Biochemist: The target is an LRRNT domain-containing protein from Spiruromorpha: MSQMINFNLFATFYLSVILPTIHGYVFPCLDECQCDTDDEVIYCHNGRRTTLELPDIRLRGFIVIGLTNNAIEKLPDEKSILELFPDLMAIDVEGNAQFDCESLKGYKKIKICDFQCQVNKHYKILYNYVVKLWKILKMKYDDIDKEKIIKDVKDFFVNIAKKIEELHTK

The starting minibinder is: MDDELREFLRSFRQAWEYRRFLPGGPAHRQYQRDKAAAASGPGTPAERARRVRRVRRRRRRDLIAFIRRLP

Co-folded model of the target and the binder:
């Protein structure tokens, strides 16, 4: 018992103090995550997590937490996260099918990265713009030739497609 | 151009570029290749370690700059 405890203390000291001061260091952390001090990233991918587990002690020196392909619906509040991860800049939650995109309103300093949430936000903006345009056209051109309206809508989508293509080539 | 449309186009481009930095994305793969090349190139172990540190520092700078541009 006491020899096993002393061996574990020496191994812990070596792995946590001496080895990182010479090289980059990767250690298990949180709930089955990999804390990589070399990349400054915590890798928590491909699990079954429903939230980000906050550590008991402050973990400095990590700028990104990757939580892709889990079952996360929402994250802890930003203040609680930054207290324990003071250098954190971004959290990647891609592939969390049930993630609550509305919960992102509370995050001002940390960038929460989810492509689906970004697309959903932009789709809503585009929908509102199309509805606004339809109201204007209907009010101004109640007696307009139906074929002209169809052509104008087609030309509008062609122009949007060209603008999207320009964004890809930049 | 309408401010709403401009914001949509900017945000869509940023969301597309977001994929570049994910594990498995082009920027992450390039970083891993650059790090491996620096570690296995010519020179003493100390010289290789210095090259790896430079690659890592550049990657950190680029990643932070990219994160700051996100909406």
């Amino acid at each position: 018992m006491s020899q096993m405890i002393n061996f574990n203390l020496f191994a812990t000291f070596y792995l946590s103090v001496i080895l990182p001061t010479i090289h980059g260091y990767v250690f298990p952390c949180l709930d089955e995550c990999q804390c990589d001090t070399d990349d400054e990233v915590i890798y928590c991918h491909n699990g079954r997590r429903t939230t980000l587990e906050l550590p008991d002690i402050r973990l400095r020196g990590f700028i990104v937490i990757g939580l892709t392909n889990n079952a996360i619906e929402k994250l802890p509040d930003e203040k609680s996260i930054l207290e324990l991860f003071p250098d954190l800049m971004a959290i990647d939650v891609e592939g969390n099918a049930q993630f609550d995109c509305e919960s992102l309103k509370g995050y001002k300093k940390i960038k929460i990265c989810d492509f689906q949430c970004q697309v959903n936000k932009h789709y809503k903006i585009l929908y509102n713009y199309v509805v606004k345009l339809w109201k204007i056209l209907k009010m101004k051109y109640d007696d307009i030739d139906k074929e002209k309206i169809i052509k104008d809508v087609k030309d509008f989508f062609v122009n949007i497609a060209k603008k999207i293509e320009e964004l890809h080539t930049k | 151009m309408d401010d709403e449309l401009r914001e949509f186009l900017r945000s869509f481009r940023q969301a597309w570029e977001y994929r570049r930095f994910l594990p498995g994305g082009p920027a992450h793969r390039q970083y891993q290749r650059d790090k491996a090349a620096a570690a296995s190139g010519p020179g003493t172990p100390a010289e290789r370690a210095r090259r790896v540190r430079r690659v890592r520092r550049r990657r950190r700078r680029d990643l932070i700059a990219f994160i700051r541009r996100l909406p």

Structural biologist: All the structures and binding effects here are computed rather than measured, so they may be mistaken.

Biochemist: Suppose the first round introduces Arg68Phe in the binder's third helix. What happens to binding?

Structural biologist: Predicted binding decreases, so the parent sequence stays. Arg68 only grazes target Met89, and the Phe68 variant cannot be placed reliably on the target. So slight a contact doesn't explain the loss.

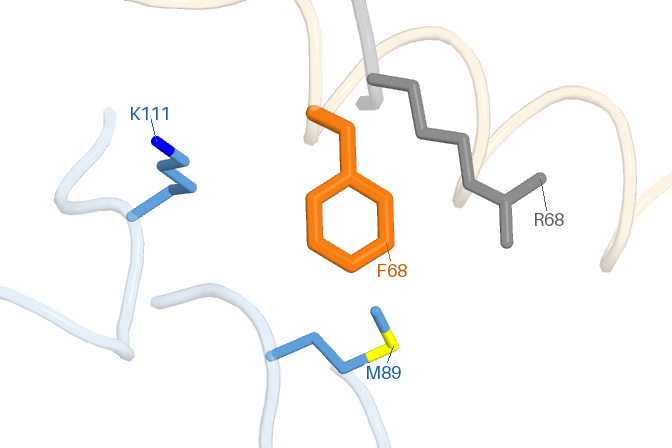
Arg68Phe beside target Met89 and Lys111, with the old side chain gray, the new one orange and target residues blue. The close-ups each come from a single predicted structure, whose polar contacts are dashed; the description keeps to bonds found in a majority of the models.

Biochemist: Which way does affinity shift with Leu5Val and Arg13Pro in the first helix, plus Ile64Asp in the third?

Structural biologist: Downward in the prediction, with no dependable binding mode. Leu5 and Arg13 have no steady target contacts, but Ile64 rests against target Ile63 and Met89. Aspartate probably suits that hydrophobic patch poorly, though proline could also disrupt the first helix.

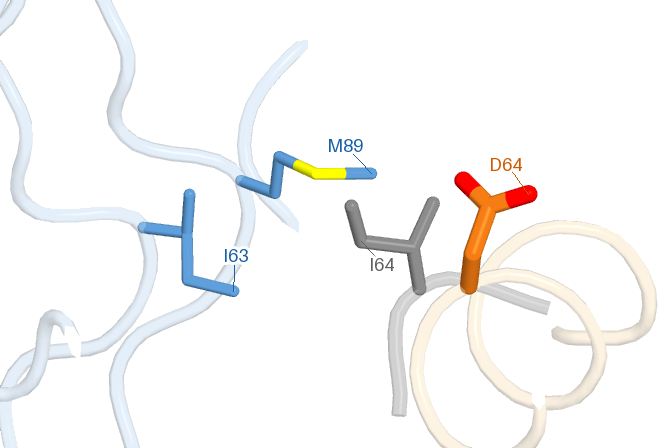
Ile64Asp with target Ile63 and Met89.

Biochemist: Does Glu4Leu, in the first helix, outperform the parent sequence?

Structural biologist: No, they are predicted to bind alike, so Glu4 stays. Its salt bridge to target Lys132 gives way to leucine packing against target Ile125, Leu126 and Tyr129, perhaps an even trade.

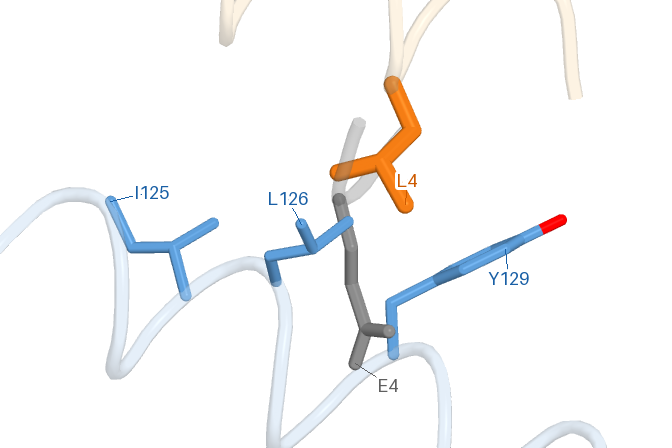
Glu4Leu with target Ile125, Leu126 and Tyr129, the old binder overlaid on the new pose.

Biochemist: What happens with Ala49Tyr, in the third helix?

Structural biologist: Predicted binding increases, and this becomes the parent sequence. Alanine has no steady partner, whereas the larger tyrosine reaches target Ile22, plausibly extending the interface. The binder also shifts, and its Ser11 gains a hydrogen bond to target Gln118.

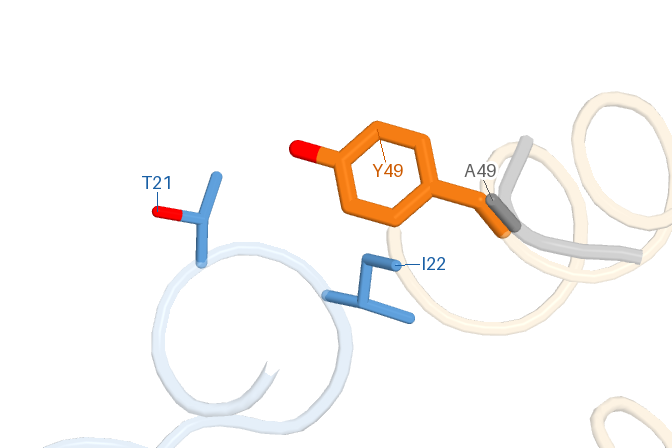
Ala49Tyr with target Thr21 and Ile22, the old binder overlaid on the new pose.

Biochemist: Which way do Glu17Asp in the first helix, Tyr49Glu in the third and Leu70Glu in the tail move affinity?

Structural biologist: Computed affinity drops, so none is kept. Position 17 has no steady contact either way. Glu49 loses the packing against target Ile22, and Glu70 loses both packing and a backbone hydrogen bond with target Lys111. Either site may prefer a less polar side chain.

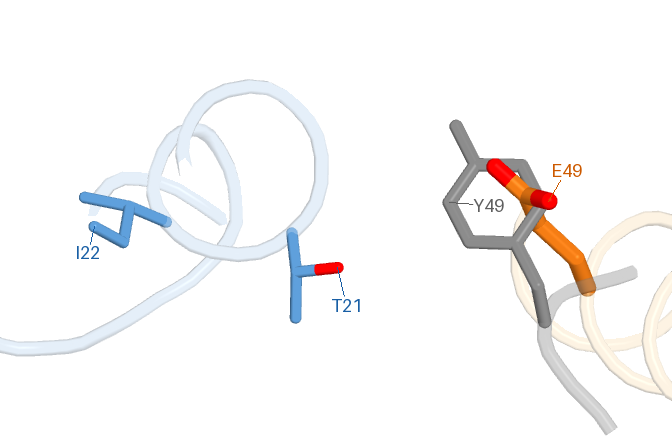
Tyr49Glu with target Thr21 and Ile22.

Biochemist: Does Leu9Tyr, in the first helix, beat the parent sequence?

Structural biologist: No, predicted binding is similar, and Leu9 stays. Neither side chain engages the target steadily, and the shifted pose exchanges a few contacts elsewhere.

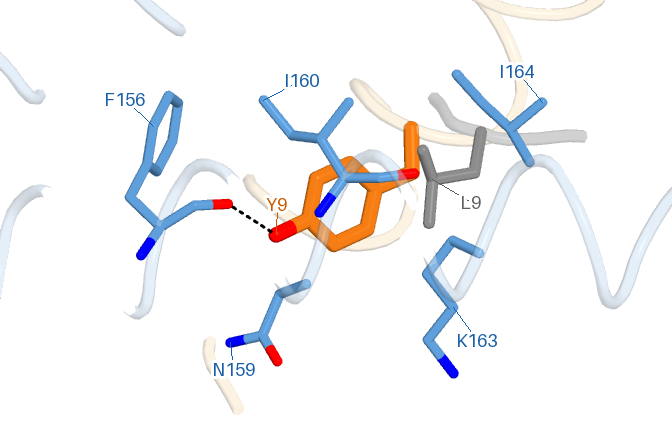
Leu9Tyr with target Phe156, Ile160 and Ile164.

Biochemist: Say a round combines Leu9Gln with Arg56Lys and Arg68Phe in the third helix. What happens?

Structural biologist: Predicted binding falls sharply, leaving no reliable pose, and the set is dropped. Arg56 packs against target Asp38 and forms a salt bridge with it. Lysine keeps the charge but may miss that geometry. Leu9 has no steady contact to lose, but Arg68Phe is unfavorable alone in the starting design, so lysine can't take all the blame.

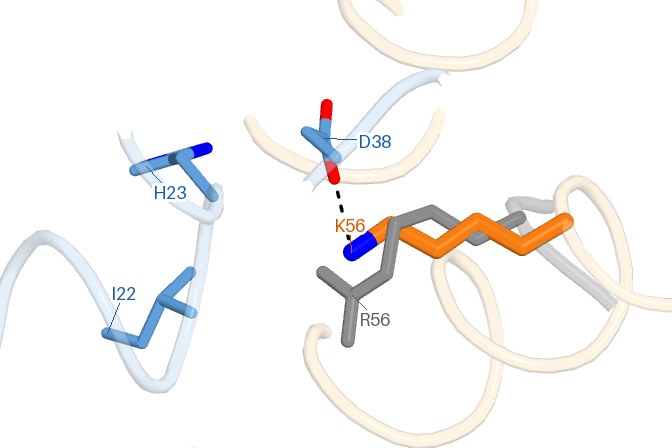
Arg56Lys with target Ile22, His23 and Asp38.

Biochemist: In which direction does Phe12Glu, in the first helix, shift affinity?

Structural biologist: Upward in the prediction, so Glu12 joins the parent sequence. Phe12 lies against target Val119 and Ile164, while Glu12 meets target Phe115 in a shifted pose. The binder's loop residues Leu22 and Pro23 gain contacts with target Asp92 and His45, respectively. Glutamate is no obvious partner for an aromatic ring, so the benefit may come from the repositioning.

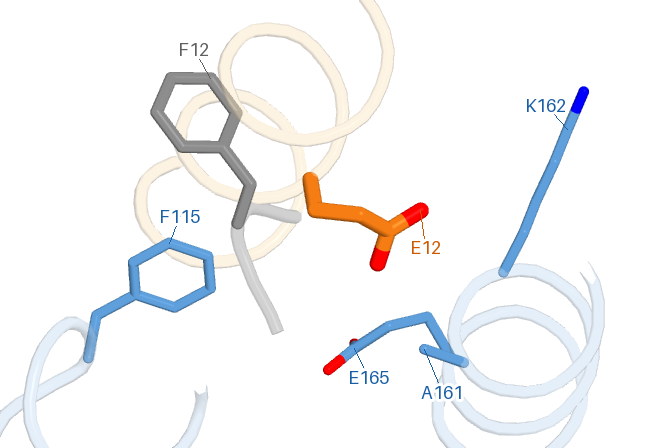
Phe12Glu with target Phe115, Ala161, Lys162 and Glu165, the old binder overlaid on the new pose.

Biochemist: Does Phe8Glu in the first helix, with Asp62Arg and Ile67Leu in the third, outperform that parent sequence?

Structural biologist: No, it is predicted to bind far worse, with no trustworthy placement. Of the replaced residues, only Ile67 has steady contacts, against target Met89, Ala90 and Lys111. Leucine's different branching may fit poorly there, but the two charge changes could matter too.

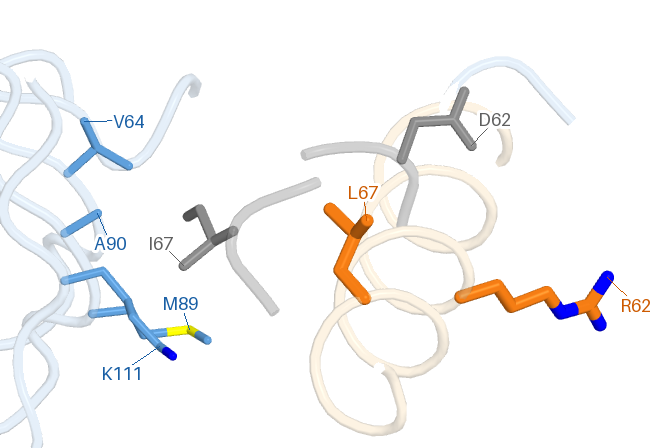
Ile67Leu and Asp62Arg with target Val64, Met89, Ala90 and Lys111, the variant overlaid on the earlier pose.

Biochemist: What happens with Leu5Ile in the first helix and Pro23Asn in the following loop?

Structural biologist: Predicted binding stays about level, and neither is kept. Position 5 has no steady contact in either version. Pro23 covers target Val41, Tyr43, His45, Val64 and Gly66. Asparagine retains His45 and hydrogen-bonds to target Thr68, which may offset the lost packing.

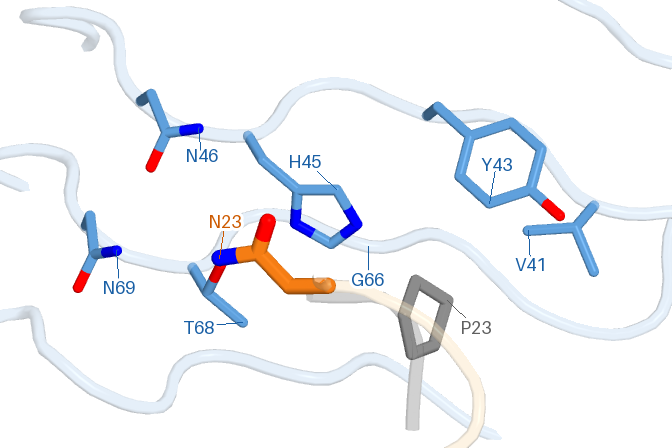
Pro23Asn with target Val41, Tyr43, His45 and Thr68.

Biochemist: Where does affinity go with Arg20Gln in the first helix, Leu22Phe in the loop and Arg60Ile in the third helix?

Structural biologist: Steeply down in the prediction, so the parent sequence stands. Arg20's salt bridge to target Asp92 disappears, as does Arg60's to target Glu40. Phe22 keeps leucine's contacts with target Val64 and Asp92 but loses Cys113. Lost charge pairing is a plausible cause, though the effects aren't separated.

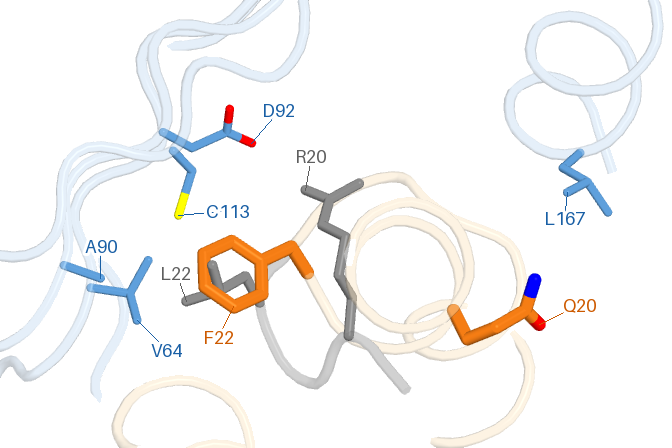
Leu22Phe and Arg20Gln with target Val64, Asp92 and Cys113, the old binder overlaid on the new pose.

Biochemist: Do Phe8Tyr in the first helix and Arg59His in the third improve on the parent sequence?

Structural biologist: Yes, predicted binding improves, and both carry forward. Their own contacts don't explain it: position 8 has no steady partner either way, and His59 gives up arginine's packing and hydrogen bond to the backbone of target Asp39. The pose shift may help, bringing binder Tyr18 against target Phe115 and binder Arg19 into a salt bridge with target Asp92.

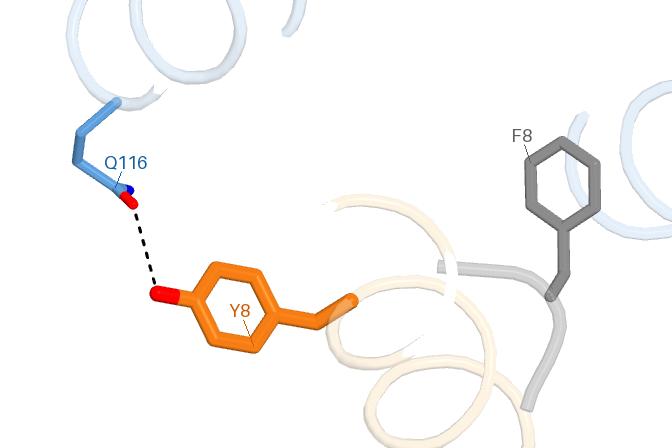
Phe8Tyr with target Gln116, the old binder overlaid on the new pose.

Biochemist: Suppose a round brings Tyr8Ala and Tyr18Leu in the first helix, plus Leu22Met in the loop. What happens?

Structural biologist: Modelled binding increases, giving a new parent sequence. Ala8 just brushes target His122 and Ile125, while Leu18 keeps target Cys113 but loses Phe115. Met22 adds target Val64 and Ala90 to leucine's contacts with Asp92 and Cys113. Binder Glu4 and Leu5 now reach target Ile125, and binder Leu9 reaches target His122. Smaller side chains may let the helix settle while flexible methionine fills out its patch, but the credit belongs to the set.

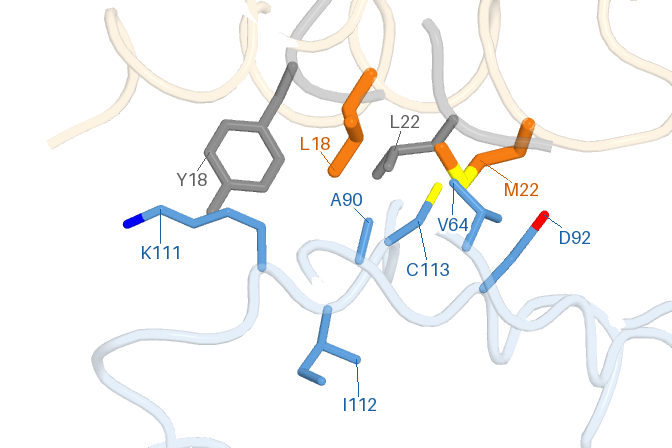
Tyr18Leu and Leu22Met with target Val64, Ala90, Asp92 and Cys113, the old binder overlaid on the new pose.

Biochemist: Which way does Trp16Phe, in the first helix, move affinity?

Structural biologist: Neither way to speak of, by the prediction, so Trp16 stays. Both rings lie against target Phe115, suggesting that the smaller one suffices.

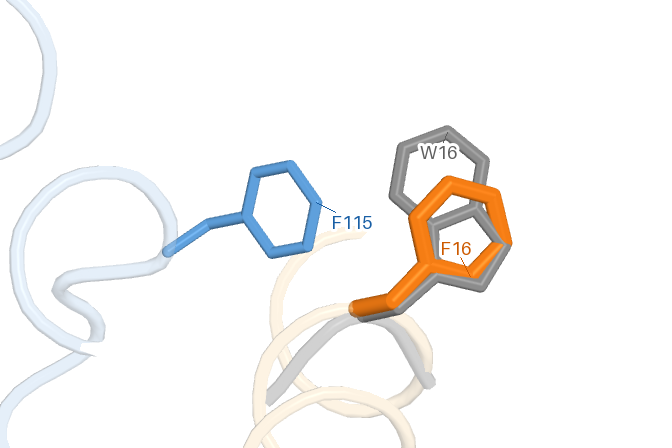
Trp16Phe with target Phe115.

Biochemist: Does Glu4Ala in the first helix, with Arg60Ser and Ile67Val in the third, outperform the parent sequence?

Structural biologist: No, it is predicted to underperform. Ala4 hardly reaches target Ile125, and Ser60 replaces packing and a salt bridge with a hydrogen bond to target Glu40. Val67 keeps target Met89 and adds Lys111, so the shortening at positions 4 and 60 seems the likelier cost.

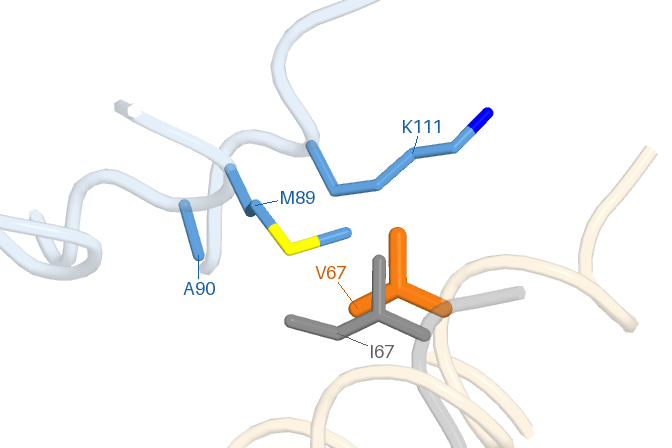
Ile67Val with target Met89, Ala90 and Lys111.

Biochemist: What does Gln32Tyr, in the second helix, do to binding?

Structural biologist: Predicted binding decreases greatly, so Gln32 stays. Both residues hydrogen-bond to target Asp39, and tyrosine even adds packing there, so the contacts don't account for the drop.

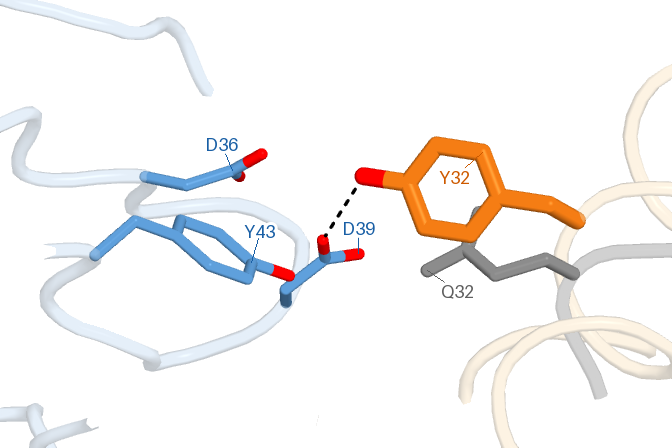
Gln32Tyr with target Asp36, Asp39 and Tyr43.

Biochemist: In which direction does Ile64Val, in the third helix, shift affinity?

Structural biologist: Expected affinity is about unchanged, and Ile64 remains. Valine is also branched and hydrophobic and still meets target Met89, so the extra carbon seems dispensable.

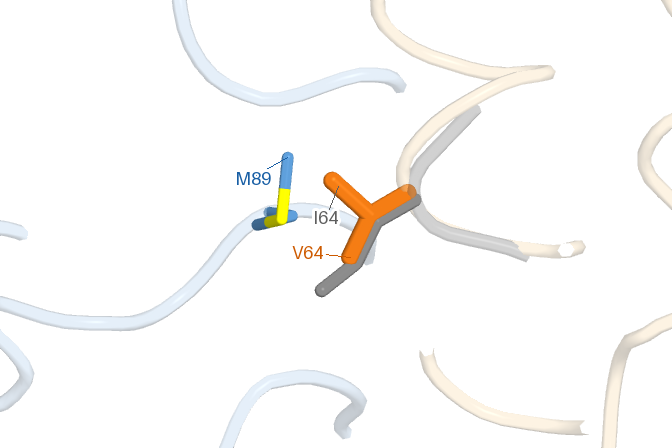
Ile64Val with target Met89.

Biochemist: Does Lys35Glu in the second helix, with Leu63Arg in the third, beat the parent sequence?

Structural biologist: No, its predicted binding is far weaker. Lys35's salt bridges to target Asp38 and Asp39 vanish, and glutamate may be repelled there. Arg63 trades leucine's packing against target Ile63 for a hydrogen bond to the backbone of target Asp39. Binder His28 and Gln32 lose their hydrogen bonds too. Either substitution could contribute.

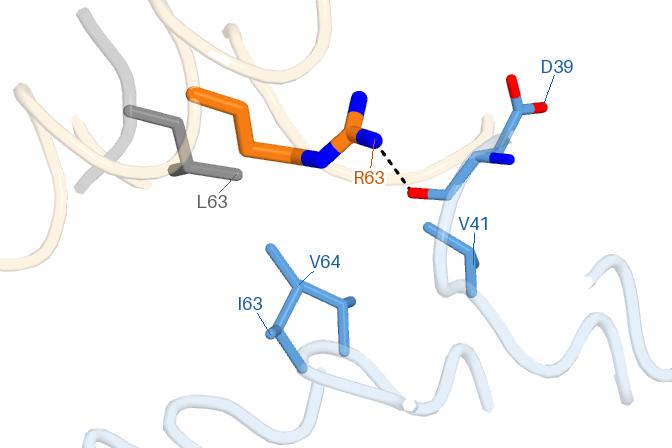
Leu63Arg with target Asp39, Val41, Ile63 and Val64.

Biochemist: Which design comes out best overall?

Structural biologist: The one carrying Phe8Ala, Phe12Glu, Tyr18Leu, Leu22Met, Ala49Tyr and Arg59His, which is predicted to bind far better than the start, in a confidently modelled pose: MDDELREALRSERQAWELRRFMPGGPAHRQYQRDKAAAASGPGTPAERYRRVRRVRRRHRRDLIAFIRRLP

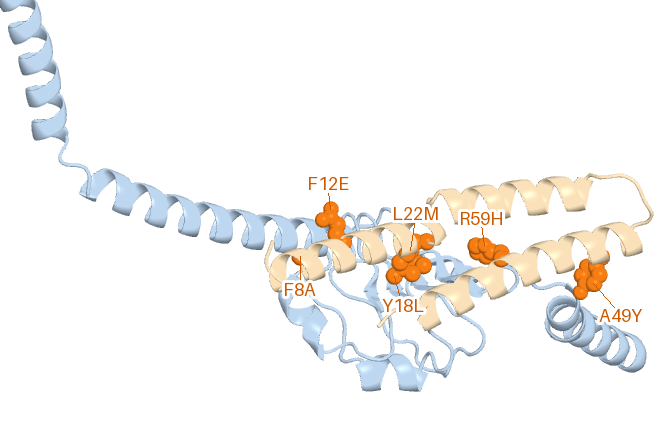
The final complex, with the target pale blue, the binder pale orange and side chains that differ from the start as orange spheres.

Biochemist: What does this target want from a binder?

Structural biologist: The predictions favor positive and polar side chains facing the target's acidic Asp38, Asp39 and Glu40. Binder Lys35, Arg56 and Arg60 supply salt bridges there, and Tyr31 and Gln32 supply hydrogen bonds.

They also favor hydrophobic packing. Binder Leu63, Ile64, Ile67 and Leu70 cover target Ile63, Met89 and Lys111, while binder Met22 spans target Val64, Ala90, Asp92 and Cys113. In the first helix, tryptophan or phenylalanine at 16 suits target Phe115, and Leu5 and Leu9 line the target helix bearing His122 and Ile125. The clearest single gains are tyrosine at 49, beside target Ile22 and His23, and glutamate at 12, which ends up hydrogen-bonded to target His122.

The predictions argue against phenylalanine at binder position 68 and tyrosine at 32. With less certainty, because these come from combined substitutions, they also disfavor losing the positive charge at 35 or 60 and placing acidic residues at 49, 64 or 70.